Fitting a nanobody to an Lrp/AsnC family regulator

A protein surface that mixes charged and nonpolar side chains poses a chemical problem: a binder must cover hydrocarbon without stripping water from charges it cannot pair. The site considered here, a helix and a neighbouring strand of an Lrp/AsnC family transcriptional regulator from a Thermoprotei archaeon, was such a surface. All structures and binding effects below were computed, not measured.

Target sequence: MYSNHVSQNKIIAYILIVVKGGCEYSVLEELRKIEEVKEGFITYGSWDIIVKVETENIERLGFIVTKIRQMQEVERTETLICA

Starting nanobody: EVQLVESGGGLVQPGGSLRLSCAASGRTATSYAMGWFRQAPGKGRELVASIGASGKYTYYPDSVEGRFTISRDNAKRMVYLQMNSLRAEDTAVYYCAADRGLFYDDEYYYWGQGTQVTVSS

The predicted pose of the binder on its target:
């Protein structure tokens, strides 16, 4: 009998993003092209977009955050890493 | 405490090459993601290359992709920027920077003093 329990080292994070006004849809569409982005929504309030990211390790997460922050329309991000 | 010292800047002709070096000191210097930034007169600083702590992941903006290569040697605590096919618009002060805390602050915290690169006939 094979075990159904598998040790997972995946990192789950939510990235909060502020974009230039009017760019929410185009930025979200670009974000969804990143394999590790599993969900994304345009939001109301102080943040414009939230994405859920699942990565194999912390270094990969940092790379993704760098890519997002370098998008021309992206003004600010904050990363919330799930326990 | 991390200290960063850049070297390798200078005057070069268009189409030429330069290799910048960044010596990192401090007990945890190899644990940080590292970046090269540049700042031309009257402009803000812009990222031109970044590299993760292991060296596995690199990023380049379109303006330099294919011309610049970042690398690191963790045994020597060095980060390098190979700049090829240099153009006049690459003229800037180049800074090495380290990201102190990957999860809570995406801004690079530690900075060197910069090295001037001038691309001119």
């Amino acid at each position: 009998m094979y075990s159904n329990h598998v040790s997972q080292n995946k990192i789950i994070a939510y990235i909060l993003i502020v974009v230039k006004g009017g760019c929410e849809y185009s930025v979200l569409e670009e974000l969804r092209k990143i394999e590790e982005v599993k969900e994304g929504f345009i939001t109301y309030g102080s943040w414009d977009i939230i994405v859920k990211v699942e990565t194999e390790n912390i270094e990969r997460l940092g790379f993704i955050v760098t890519k997002i922050r370098q998008m021309q329309e992206v003004e600010r991000t904050e990363t919330l890493i799930c326990a | 405490e991390v200290q960063l010292v850049e070297s390798g800047g200078g005057l070069v002709q268009p189409g030429g090459s330069l290799r910048l070096s960044c010596a990192a000191s401090g007990r945890t210097a190899t644990s940080y993601a590292m970046g090269w930034f540049r700042q031309a007169p009257g402009k803000g600083r812009e990222l031109v290359a970044s590299i993760g702590a292991s060296g596995k992941y690199t990023y380049y903006p379109d303006s330099v992709e294919g011309r610049f290569t970042i690398s690191r040697d963790n045994a020597k605590r060095m980060v390098y920027l190979q700049m090829n096919s240099l153009r006049a618009e690459d003229t800037a002060v180049y800074y090495c920077a380290a990201d102190r805390g990957l999860f809570y602050d995406d801004e690079y915290y530690y900075w060197g003093q910069g090295t001037q690169v001038t691309v001119s006939s």

Numbering runs sequentially along each chain, without an antibody scheme. Initially, the binder's CDR2 loop lay against the helix, with Ala53 and Ser54 hydrogen bonding to target Glu59, and Tyr57 and Tyr59 both touching target Phe63. In CDR3, binder Leu102, Phe103 and Asp106 met target Gly62, Ile81 and Thr77, respectively. This design served as the first running best.

Ser54 to Gly was likely a setback. Serine had made two hydrogen bonds to target Glu59, one through the backbone, and the variant could not be placed reliably. Losing the hydroxyl or loosening the loop may have been responsible.

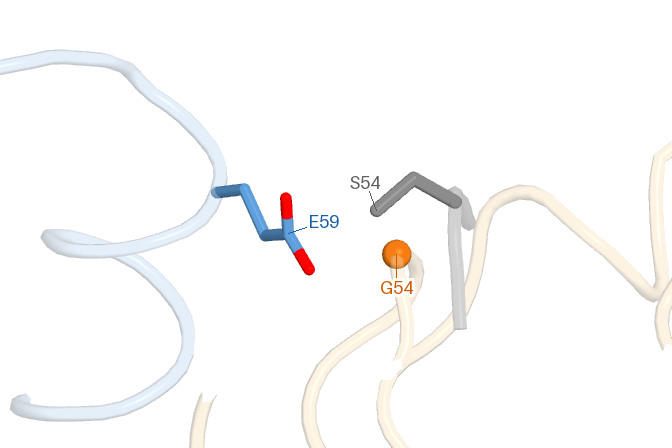
Ser54 to Gly, with the old side chain in gray, the new residue in orange and target Glu59 in blue. Dashes in these pictures mark polar contacts in a single prediction; the description keeps to bonds found in a majority of the models.

Ser50 to Asn, Ala53 to Gly and Tyr57 to Thr came together, and predicted binding worsened. No dependable arrangement emerged. Tyr57 had hydrogen bonded to target Glu56 and lain against Glu59, Arg60 and Phe63, a span threonine probably could not cover, although the other changes may also have hurt.

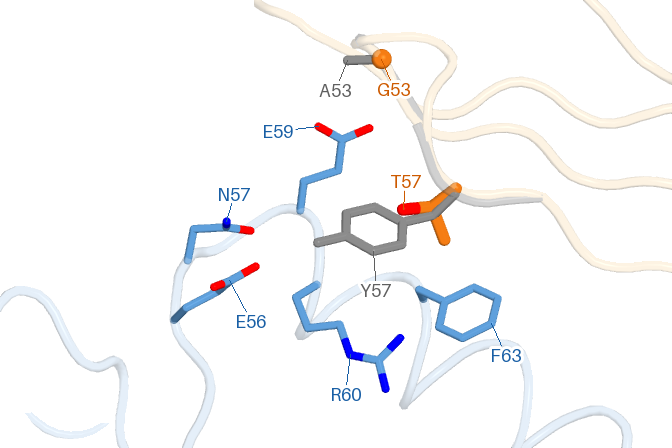
Tyr57 to Thr and Ala53 to Gly, laid onto the earlier pose near target Glu56, Glu59, Arg60 and Phe63.

In the model, Ser54 to Met, Thr58 to Ser and Leu102 to Ile appeared to leave binding no better or worse. Methionine kept only the backbone bond to target Glu59, while isoleucine added contact with target Leu61. Backbone bonds from binder Lys56 and Tyr57 to Glu59 replaced that of Ala53, so the hydroxyl at 54 seemed dispensable in this setting.

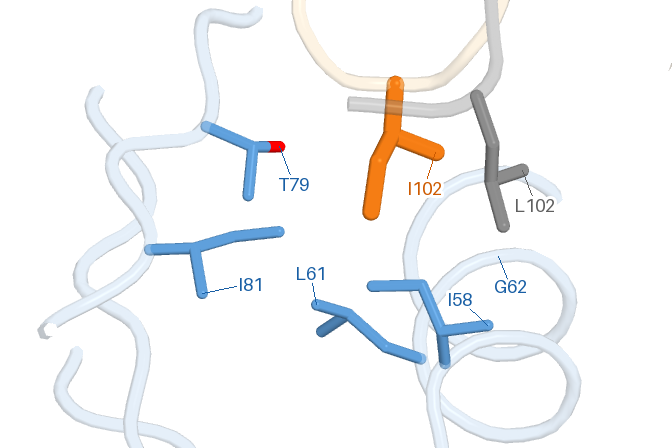
Leu102 to Ile near target Ile58, Leu61, Gly62 and Ile81.

Leu102 to Ile alone was likely neutral for binding, relative to the running best. The side chain exchanged target Gly62 for Ile58, Leu61 and Ile81, but these nonpolar neighbours brought no evident benefit, and leucine stayed.

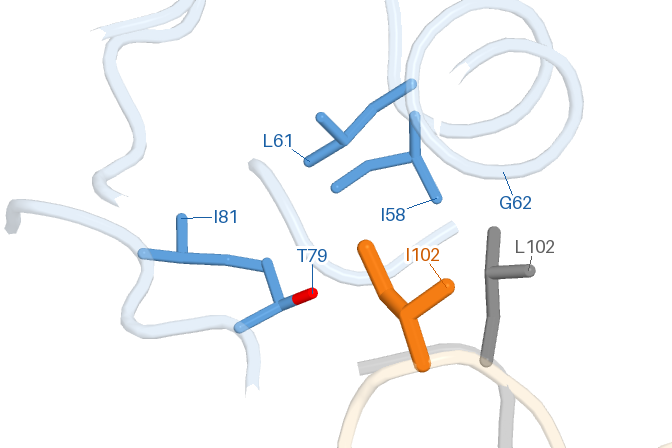
Leu102 to Ile with target Ile58, Leu61, Gly62 and Ile81.

Relative to the running best, Tyr59 to Arg weakened the predicted association. The ring had rested on target Phe63, Thr66, Lys67 and Gln70, and the variant's position was uncertain. A flexible cation was plausibly a poor substitute for a flat ring, especially beside a lysine.

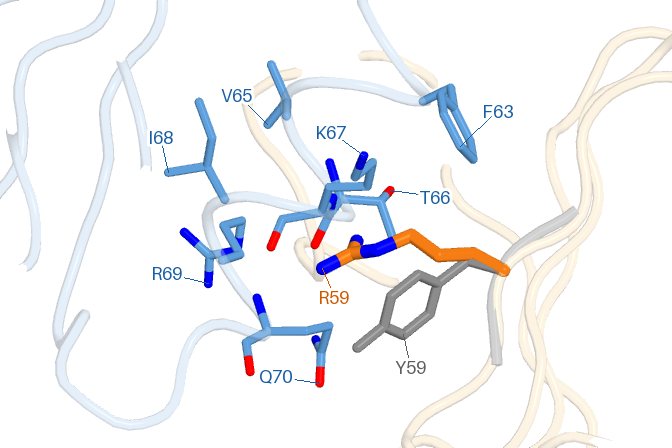
Tyr59 to Arg, laid onto the earlier pose near target Phe63, Thr66, Lys67 and Gln70.

Applied together, Ala53 to Tyr, Tyr59 to Phe and Glu107 to Asp were predicted to benefit binding. Tyr53 kept the backbone bond to target Glu59 and also packed against that residue. Phe59 retained the old ring's partners without a hydroxyl, and Asp107, like the glutamate, only grazed target Arg69. The added packing offered a possible explanation, though no change was isolated. All three entered the running best.

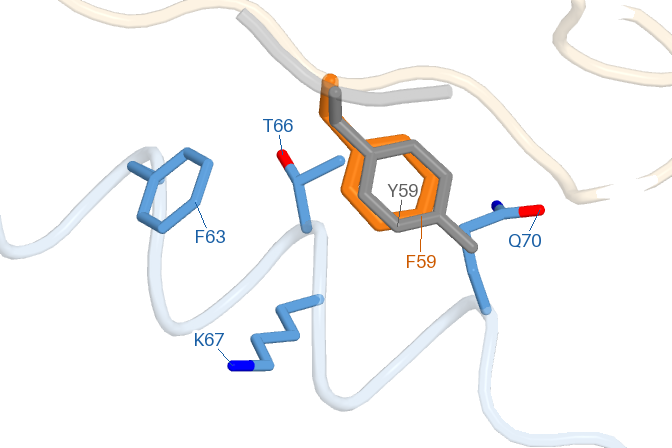
Tyr59 to Phe beside target Phe63, Thr66, Lys67 and Gln70.

Lys56 to Leu was likely a large setback. Lysine had only brushed target Glu59, so its contacts did not explain why the variant lacked a credible placement. Its positive charge may have complemented this acidic end of the helix from a distance.

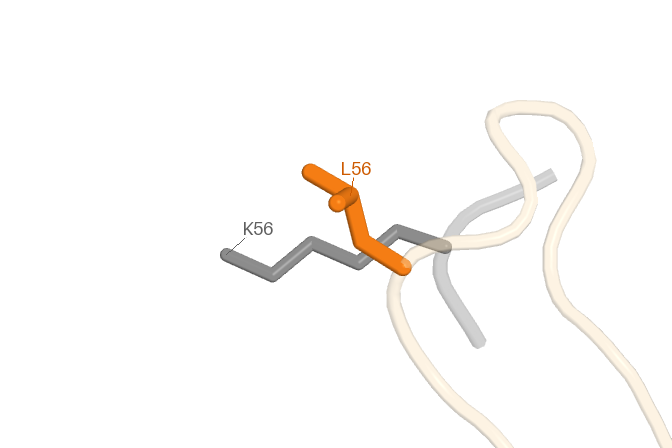
Lys56 to Leu, with no target residue close enough to be drawn.

With Tyr57 to Lys, computed binding worsened greatly. Tyrosine had covered target Glu59, Arg60 and Phe63, and with lysine no clear binding arrangement was found. Although lysine can pair with glutamate, this position apparently favored a broad aromatic face.

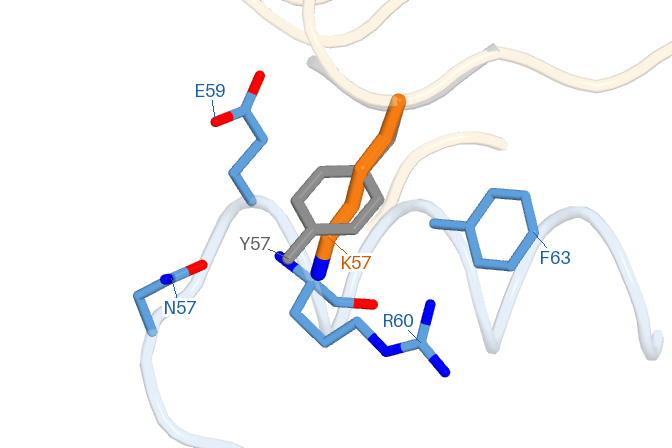
Tyr57 to Lys, laid onto the earlier pose near target Glu59, Arg60 and Phe63.

In the model, Asp106 to Phe appeared to leave the nanobody far better at binding. In the running best, aspartate had formed a salt bridge with target Arg69. Phenylalanine instead settled against target Ile58, Leu61, Gly62 and Val65, where glycine's lack of a side chain presumably left room to bury a ring. Meanwhile, binder Asp105 took over Arg69 with a salt bridge and a backbone hydrogen bond, and touched target Glu78. The nonpolar patch was thus covered while the charge kept a partner. Phe106 was carried forward.

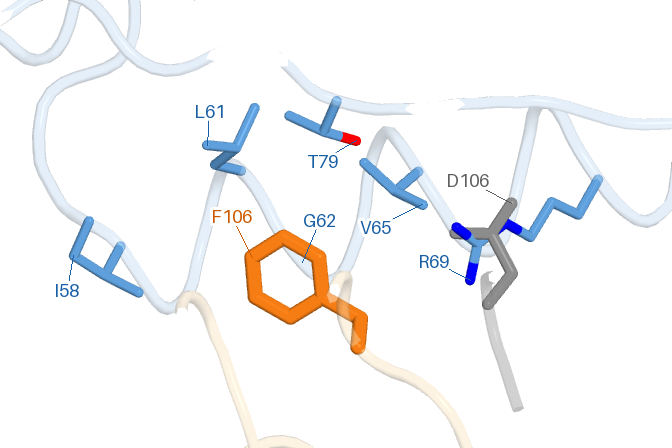
Asp106 to Phe, with the old binder laid onto the new pose near target Ile58, Leu61, Gly62, Val65 and Arg69.

Thr58 to Lys with Leu102 to Pro was likely beneficial for binding, relative to the running best. Binder position 58 still only skimmed target Phe63, proline kept target Ile58 but lost Ile81, and binder Asp107 lost a salt bridge to target Arg69. These contacts did not explain the gain, though proline may have stiffened CDR3. Both changes were kept.

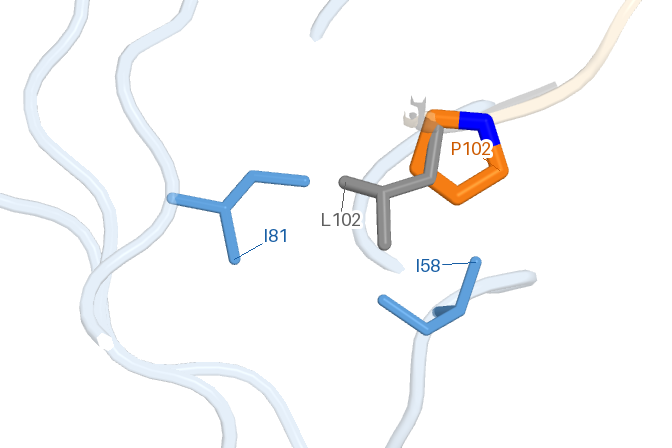
Leu102 to Pro near target Ile58 and Ile81.

Tyr53 to Ala with Arg100 to Ser weakened the modelled association. Alanine preserved the backbone bond to target Glu59 but not the packing, while neither residue at 100 made lasting contact. CDR3 contacts also shifted: Pro102 left target Ile58, and Asp107 replaced Asp105 in the salt bridge to target Arg69. The missing ring was a plausible cause, but an indirect effect of Ser100 remained possible.

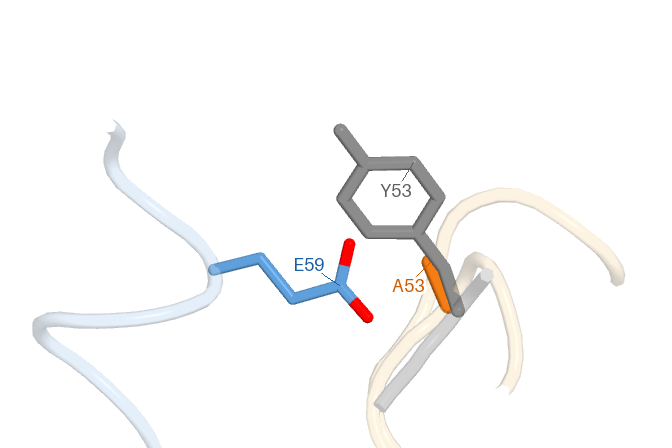
Tyr53 to Ala beside target Glu59.

Applied to the running best, Ser54 to Thr was predicted to be neutral. Threonine, which also carries a hydroxyl, kept both hydrogen bonds to target Glu59. Its extra packing there made no apparent difference, and serine stayed.

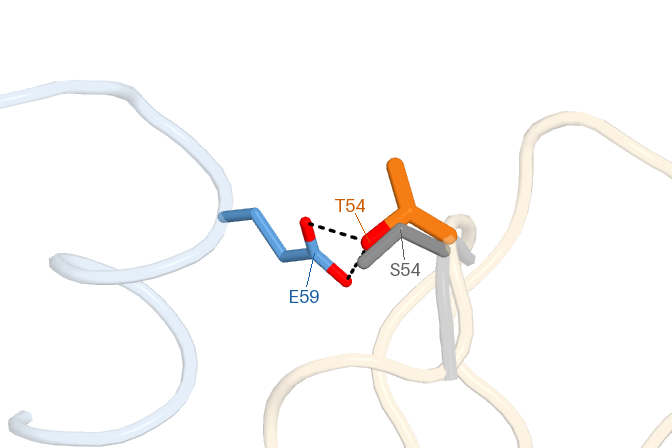
Ser54 to Thr beside target Glu59.

Ala29 to Val with Ser54 to Thr was likely a wash. Threonine behaved as before, and position 29, in CDR1, had no consistent contact with the target either way. Neither change was adopted.

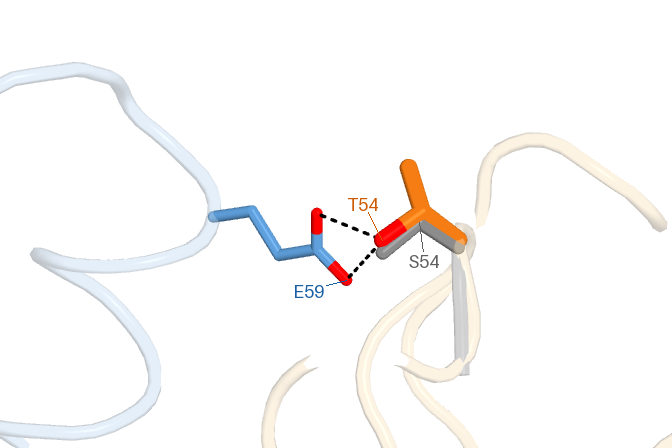
Ser54 to Thr and target Glu59.

When Tyr53 to Phe accompanied Asp105 to Gly, predicted binding worsened. Phe53 lost the packing against target Glu59. Glycine kept the backbone bond to target Arg69 but gave up the salt bridge, the packing on target Glu78 and Thr79, and hydrogen bonds to the backbone and side chain of Thr79. Losing that polar network probably mattered, although the two changes were not separated.

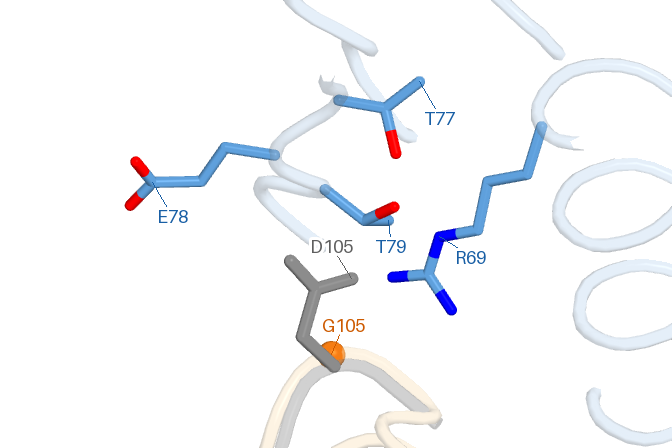
Asp105 to Gly near target Arg69, Glu78 and Thr79.

Relative to the running best, Ser54 to Thr, Lys58 to Pro and Arg100 to Ser did not appreciably alter the computed association, and none was kept. Threonine maintained the bonds to target Glu59, proline scarcely reached target Phe63, and binder Asp107 regained its salt bridge to target Arg69. Tolerance of Ser100 here suggested that its earlier pairing with Ala53 had suffered mainly from losing the tyrosine.

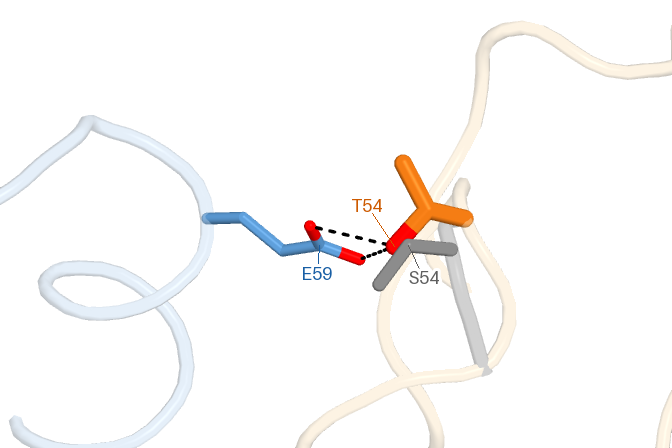
Ser54 to Thr next to target Glu59.

In the model, Tyr53 to Lys, Gly55 to Phe and Tyr57 to His appeared to leave the nanobody far worse at binding, with no trustworthy placement. Both tyrosines had packed against target Glu59, and Tyr57 had also engaged target Glu56, Arg60 and Phe63. Lost ring surface, crowding where glycine had been, or both could have disrupted CDR2.

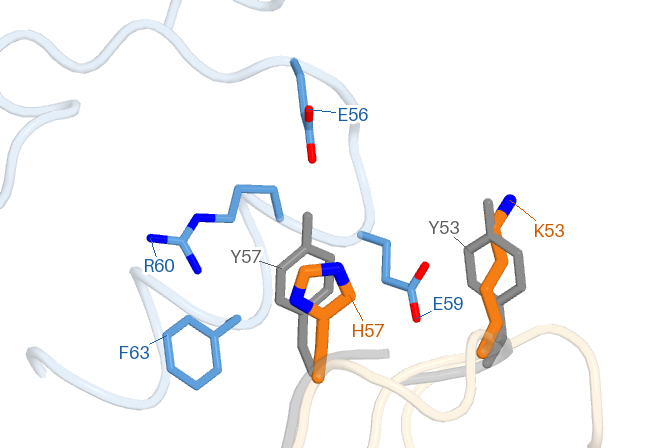
Tyr57 to His and Tyr53 to Lys, laid onto the earlier pose near target Glu56, Glu59, Arg60 and Phe63.

Phe106 to Ala was likely highly detrimental to binding. Alanine gave up target Ile58, Leu61, Gly62 and Val65, and binder Asp105 lost its hold on target Arg69 and Glu78. Binder Phe103 picked up target Ile58 and Ile81 without making up the loss. This single change suggested that the ring at 106 both filled the patch and positioned its acidic neighbour.

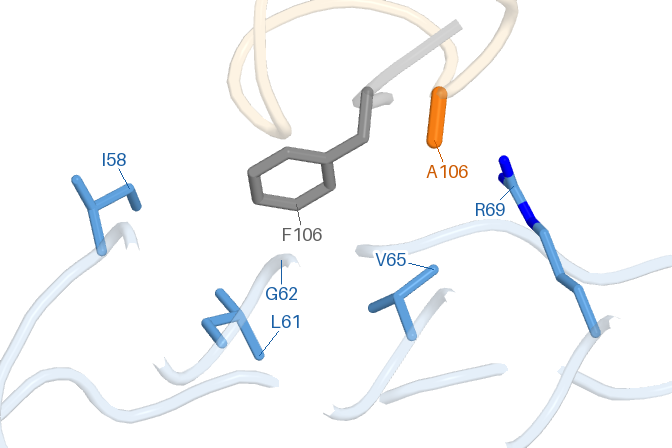
Phe106 to Ala near target Ile58, Leu61, Gly62, Val65 and Arg69.

Tyr53 to Ser, Tyr57 to Ala and Phe106 to Tyr greatly weakened the predicted association, leaving the complex poorly defined. Two rings around target Glu59 vanished while the ring on the nonpolar patch gained a hydroxyl, so the damage could have arisen in either loop.

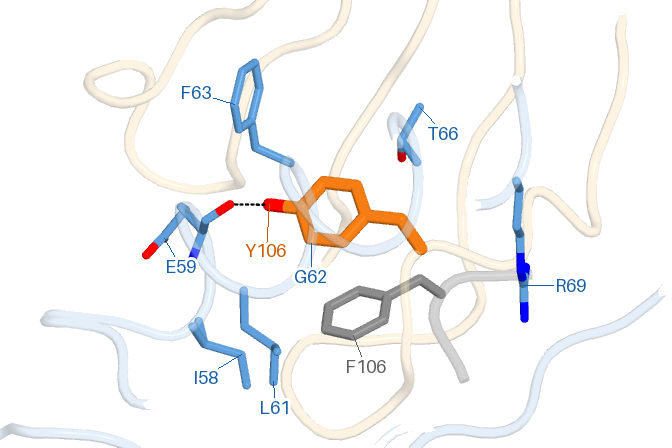
Phe106 to Tyr near target Ile58, Leu61, Gly62 and Arg69.

Applied to the running best, Gly52 to Glu, Gly55 to Ala and Phe106 to Tyr were predicted to be severely detrimental, and no convincing fit emerged. Both glycines had lain at the edge of target Glu59. Larger residues may have strained the loop, Glu52 may have repelled that glutamate, and burying tyrosine's hydroxyl may have been costly, but these effects could not be told apart.

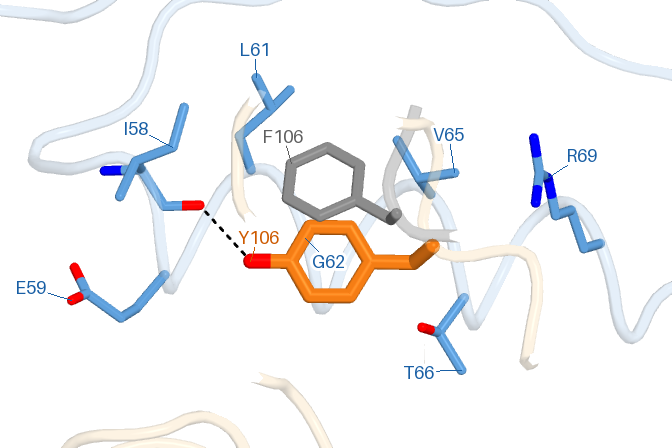
Phe106 to Tyr among target Ile58, Leu61, Gly62 and Val65.

The best design overall therefore carried Ala53 to Tyr, Thr58 to Lys, Tyr59 to Phe, Leu102 to Pro, Asp106 to Phe and Glu107 to Asp. It was predicted to bind far better than the start, through a confidently modelled interface.

Final sequence: EVQLVESGGGLVQPGGSLRLSCAASGRTATSYAMGWFRQAPGKGRELVASIGYSGKYKFYPDSVEGRFTISRDNAKRMVYLQMNSLRAEDTAVYYCAADRGPFYDFDYYYWGQGTQVTVSS

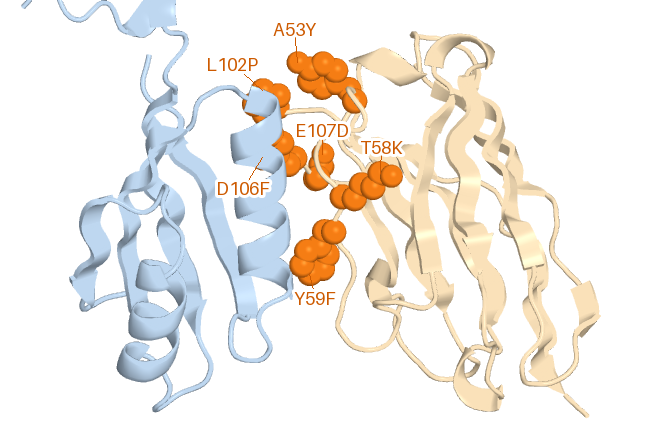
The final complex, with the target in pale blue, the binder in pale orange and side chains that differ from the start as orange spheres.

The predictions favored a binder that gripped this helix with two loops. In CDR3, the clearest preference was phenylalanine at 106, covering target Ile58, Leu61, Gly62 and Val65, beside an aspartate at 105 that bonded to target Arg69 and Thr79. In CDR2, they favored tyrosine at 57 and phenylalanine or tyrosine at 59 around target Phe63, probably tyrosine at 53 against target Glu59, a small hydroxyl side chain at 54, and lysine at 56, which ended in a salt bridge with target Glu56. Binder positions 29, 58 and 100 seemed tolerant, and Pro102 was supported only as part of a pair. The changes to avoid were replacing the interface rings with small or positively charged residues, putting glycine at 54 or leucine at 56, and, less certainly, enlarging the glycines at 52 and 55 or adding a hydroxyl to the ring at 106.